# A nanobody against a glutaredoxin domain-containing protein from Euplotes crassus

Target sequence: MGCTFSQDSSGSPSKGMMKSSVDELIDTNPVMIFSKSYCPFCNKAKQLLSKLNVRYKSIELDQVREGTRMQSLLRAKSGQSTVPNIYINKQHIGGSDDLERKFHTKELHALLDQAGVSHS

Starting nanobody, numbered sequentially along the chain: QVQLQESGGGLEQPGGSLRLSCATSGVGSNLYAIGWYRQAPGKQRELVATFFSGGRIKYADFVEGRFTISRDNAKNTVYLQMNGLRPEDTAVYYCHAFTRVPGRRDYADYWGQGTQVTVSS

All structures here were generated by modelling, and the effects on binding were predicted by scoring those interfaces rather than measured.

## CDR3 around target C39 and V83

The first design carried the swap F98I in the nanobody's CDR3, where the phenylalanine lay against target K36, Y38, C39 and V83. The swap was predicted to destabilize the complex, and the starting sequence remained the current lead. No reliable binding arrangement emerged for the variant. Isoleucine is also hydrophobic, but it is smaller and branches near the backbone, so it probably could not cover the surface that the flat ring had spanned.

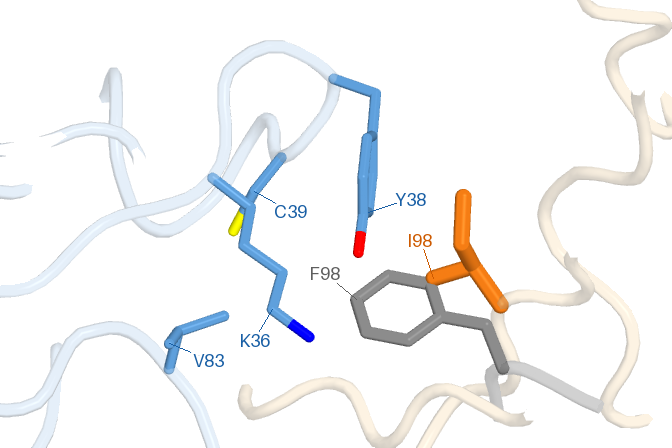
Binder swap F98I beside target K36, Y38, C39 and V83, with the old side chain in gray, the new one in orange and the target's residues in blue. Dashes in these pictures mark polar contacts in a single prediction; some don't hold up in repeat predictions, and the text doesn't count them.

Y107K replaced a CDR3 tyrosine that rested on target C39, P40 and F41 while its main chain hydrogen-bonded to that of target V83. The predicted effect was negative, so the tyrosine stayed. The model could not place this variant with confidence. Lysine can make the same backbone bond in principle, which suggests that the trouble lay in putting a flexible, charged chain where a ring had covered a largely nonpolar patch.

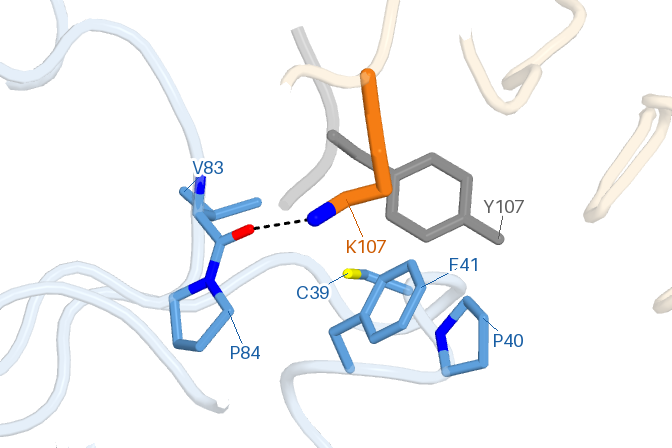
Binder swap Y107K, with target C39, P40, F41, V83 and P84.

Next door, A108N enlarged an alanine that only grazed target T82. This was expected to reduce affinity and was not kept. Again the nanobody had no well-defined position on the target. So light a contact does not explain the result, although a larger polar group might have disturbed the loop beside binder Y107.

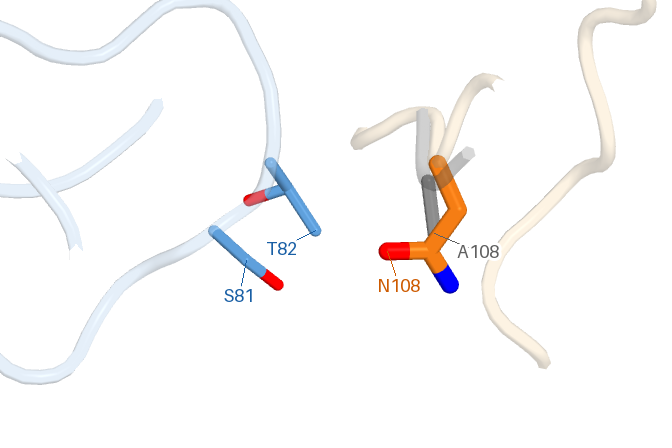
Binder swap A108N, with target S81 and T82.

## CDR1 and target Y38

Y32G removed a CDR1 side chain that touched target Y38 and P40 and made a hydrogen bond to the Y38 backbone. The swap was predicted to stabilize the complex, and this design became the current lead. The glycine merely brushed target Y38, but the neighbouring binder residue, A33, now sat against it. Losing the bulky ring may have let CDR1 settle more comfortably on the target tyrosine, enough to outweigh the lost hydrogen bond.

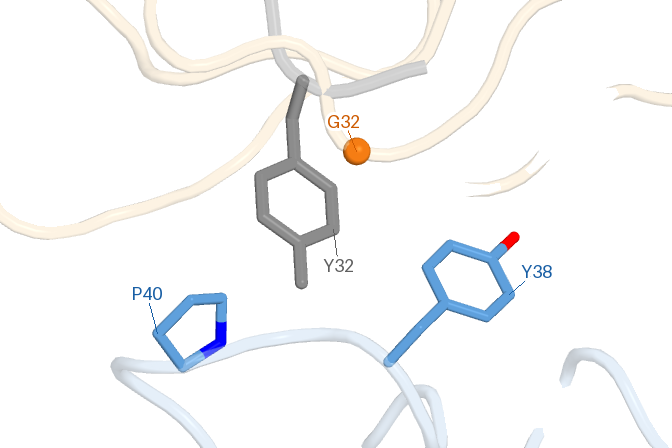
Binder swap Y32G, with target Y38 and P40.

## CDR3 between target F41, T82 and D97

On the G32 background, R100E reversed the charge of an arginine that leaned on target F41. Affinity was expected to fall, and the current lead was unchanged. The glutamate still reached F41, so the contacts alone do not account for the difference. An arginine's flat, positive tip generally suits an aromatic ring better than a carboxylate does, and that may have mattered here.

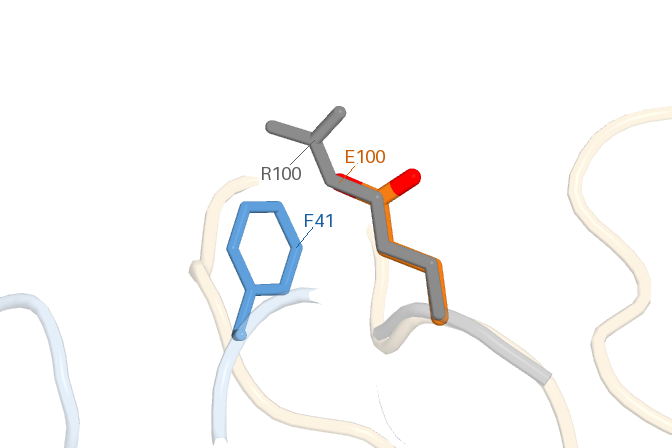
Binder swap R100E, with target F41.

D106G took away an aspartate that lay against target T82 and hydrogen-bonded both to it and to the backbone of target S96. The predicted effect was strongly negative, and the swap was dropped. The modelling gave no dependable structure for the complex. Glycine leaves no side chain to meet T82 and also frees the backbone, and either change could have unsettled this stretch of CDR3.

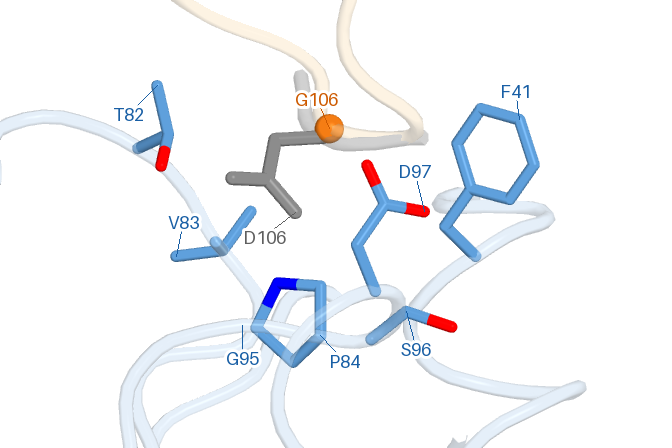
Binder swap D106G, with target F41, T82, V83, P84, G95, S96 and D97.

In R104M, the outgoing arginine had only glancing contact with target F41 and D97. The design was predicted to destabilize the complex greatly, so the current lead kept R104. Where the variant would sit was uncertain. The old contacts seem too slight for such a loss, but charge acts over a distance, and the arginine may have been attracted to target D97 and D98 in a way that neutral methionine could not be.

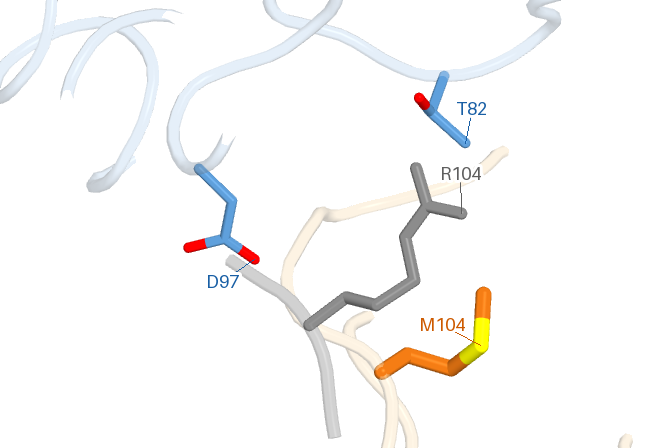
Binder swap R104M, with the variant laid onto the earlier design's pose and target T82 and D97 drawn.

R105M made the same substitution one position along. This arginine touched target F41 and D97, and engaged D97 through both a salt bridge and a backbone hydrogen bond. The swap was expected to enhance affinity, and it joined G32 in the current lead. Methionine kept the backbone hydrogen bond and lay across target F41, K44, S96 and D97, while the salt bridge disappeared, as did the bond from binder D106 to the target S96 backbone. A flexible, uncharged chain probably fitted well between the F41 ring and the positive K44, and an exposed salt bridge can be worth little once water competes for it.

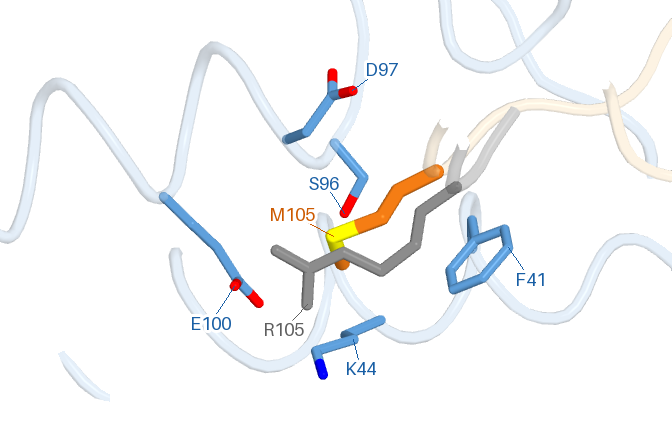
Binder swap R105M, with target F41, K44, S96, D97 and E100.

Y107F deleted just the hydroxyl from the tyrosine that covered target C39, P40 and F41 and was bonded, main chain to main chain, to target V83. The prediction was for a less stable complex, and Y107 was retained. Phenylalanine preserved all of those interactions, so they offer no explanation. Unlike lysine, it still gave a defined pose, which suggests that the ring helped seat the loop and that the hydroxyl added something subtler.

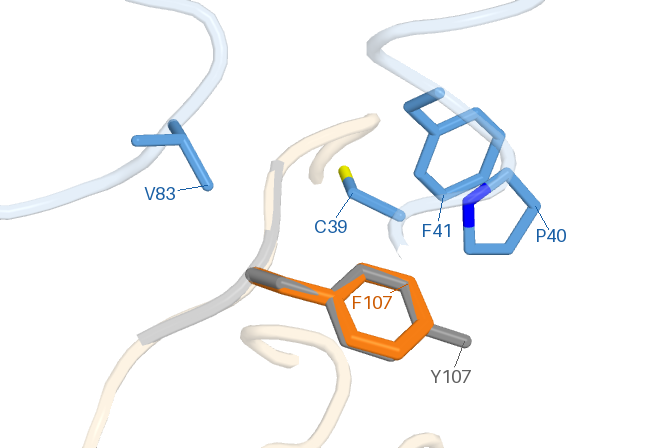
Binder swap Y107F, with target C39, P40, F41 and V83.

R104N put a short polar amide in place of the arginine, which in the current lead skirted target F41, D97 and D98. A large drop in affinity was expected, and the swap went no further. The variant could not be positioned reliably. Since both a nonpolar and a polar neutral residue had fared badly, the likely requirement was a positive charge with enough reach to approach the two target aspartates.

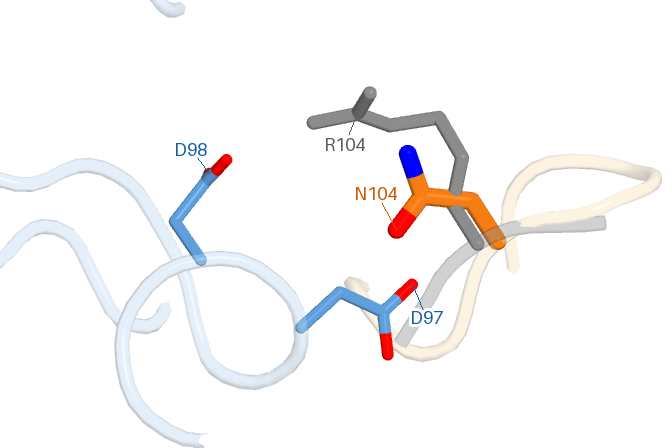
Binder swap R104N, with target D97 and D98.

With R100M, methionine replaced the arginine resting on target F41. The predicted effect was heavily negative, leaving the current lead as it was. No trustworthy pose was found, even though methionine normally gets on well with aromatic rings. Evidently length and hydrophobicity were not enough, and the arginine's charged end may have helped at the ring or within the loop. Why methionine cost more than glutamate was unclear.

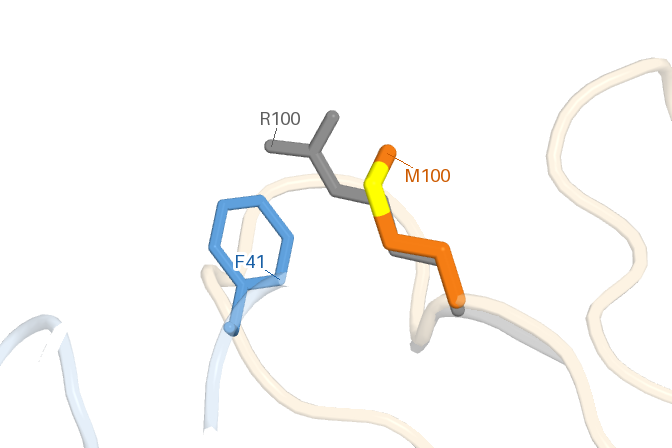
Binder swap R100M, with target F41.

M105Y exchanged the methionine that spanned target F41, K44, S96 and D97 for an aromatic residue. It was predicted to destabilize the complex, so M105 stayed. Tyrosine still touched F41, S96 and D97, but the K44 contact and the backbone hydrogen bond to D97 were gone. Arginine and methionine had both allowed that bond, which suggests that the site preferred a slender, flexible chain to a rigid ring.

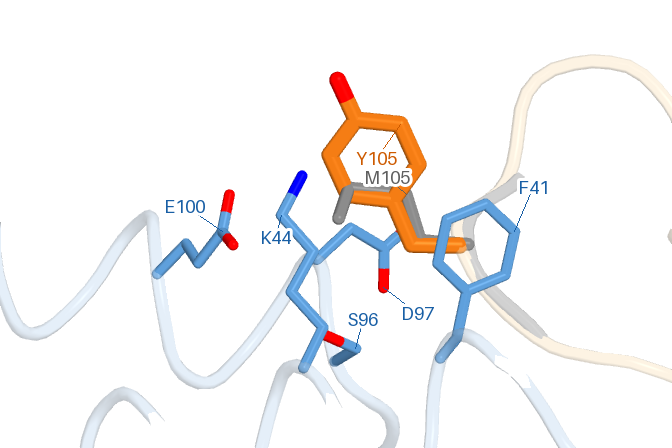
Binder swap M105Y, with target F41, K44, S96, D97 and E100.

D106Y introduced a ring where the aspartate touched target T82 and hydrogen-bonded to it. The swap was expected to reduce affinity sharply and was set aside. The model did not settle on a convincing arrangement. Tyrosine may have been too broad and stiff for the space beside T82, just as glycine may have been too small.

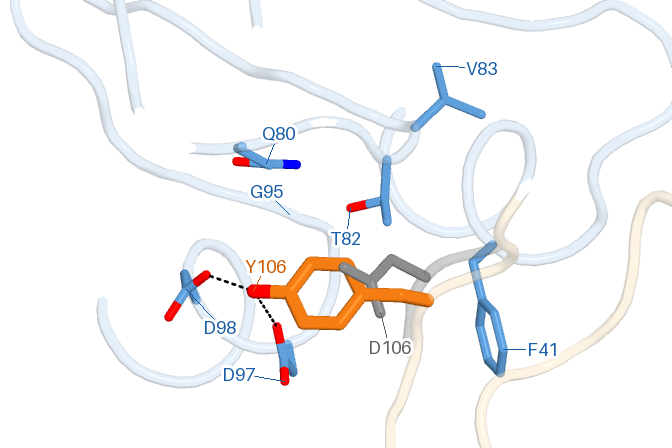
Binder swap D106Y, with target F41, Q80, T82, V83, G95, D97 and D98.

D106M replaced that same aspartate, with its contact and hydrogen bond to target T82, by methionine. The predicted effect was strongly positive, and the current lead now carried G32, M105 and M106. Methionine lay against T82 without any hydrogen bond, so that bond was apparently dispensable. The swap may have helped by removing a negative charge near target D97 and D98. Glycine and tyrosine had removed it too, however, so the gain probably also needed a side chain that could fill the space and bend to fit it.

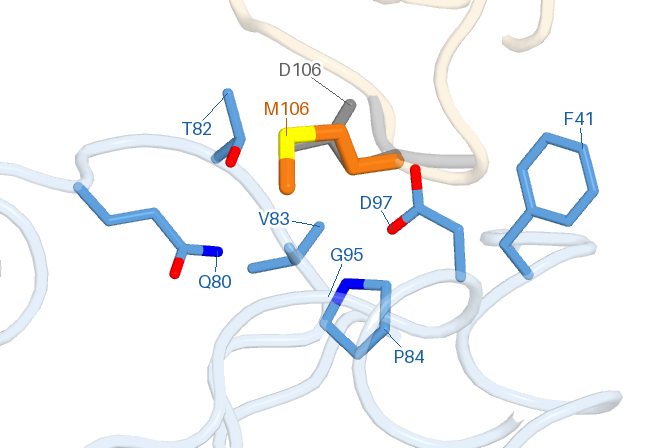
Binder swap D106M, with target F41, Q80, T82, V83, P84, G95 and D97.

R100G stripped the side chain from the arginine that met target F41. Affinity was expected to decline, and R100 remained. Glycine made no lasting contact with the target, so the lost cover over F41 plausibly contributed. That cannot be the whole account, since glutamate had kept the contact and was also disfavored. The three swaps together pointed to a preference for arginine itself.

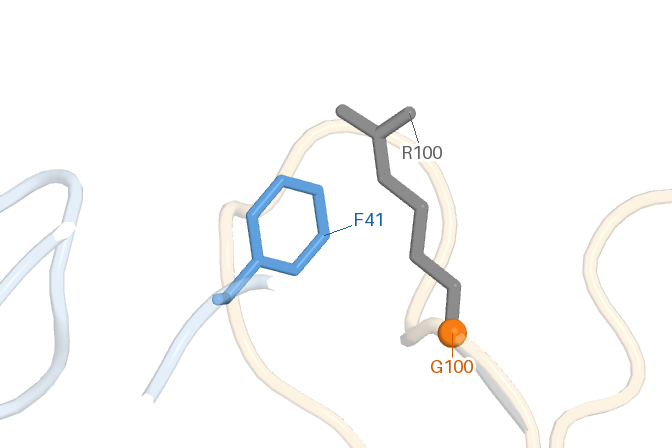
Binder swap R100G, with target F41.

M106R placed a positive charge where methionine rested on target T82. This was predicted to destabilize the complex relative to the current lead, which kept M106. The arginine touched target Q80, T82 and G95 and formed salt bridges with D97 and D98, so a richer set of contacts did not bring a better prediction. Shedding water from its charged tip may have cost too much, or it may have competed with binder R104 for the same aspartates.

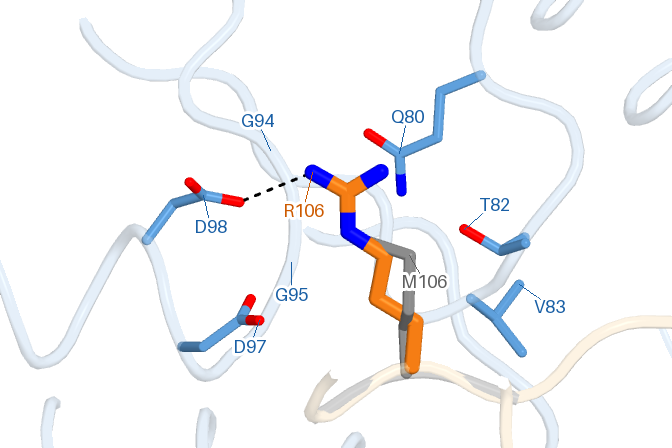
Binder swap M106R, with target Q80, T82, V83, G94, G95, D97 and D98.

## The interface as a whole

The best design combined Y32G, R105M and D106M. It was expected to have much higher affinity than the starting nanobody, and its interface was modelled with confidence.

Final nanobody: QVQLQESGGGLEQPGGSLRLSCATSGVGSNLGAIGWYRQAPGKQRELVATFFSGGRIKYADFVEGRFTISRDNAKNTVYLQMNGLRPEDTAVYYCHAFTRVPGRMMYADYWGQGTQVTVSS

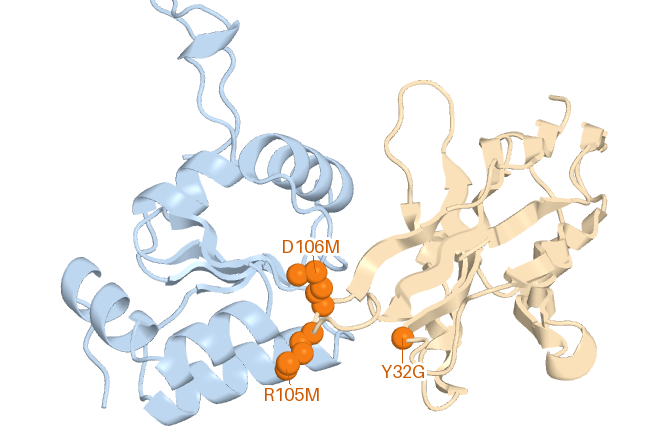
The whole final complex, with the target in pale blue, the binder in pale orange and the side chains that differ from the start as orange spheres.

In this model, binder R104 formed salt bridges with target D97 and D98, while M105 also reached target E100 and made a main-chain hydrogen bond with S96. Binder A33 and F52 lay against target Y38. Binder D109 paired with target K36 and hydrogen-bonded to Q71, and framework Q44 hydrogen-bonded to target E66, though none of these four binder positions was varied.

The predictions favor an interface carried mainly by CDR3, with aromatic cover over the target's Y38 to F41 stretch and V83: phenylalanine at binder position 98, and tyrosine at 107 with its backbone bonded to V83. They favor arginine at 100 against target F41 and at 104 facing the acidic pair, but flexible, uncharged methionine at 105 and 106. Small residues were preferred at binder positions 32 and 108. They argue against replacing either of those two arginines, putting tyrosine at 105 or 106, emptying position 106, or assuming that an extra salt bridge will improve binding.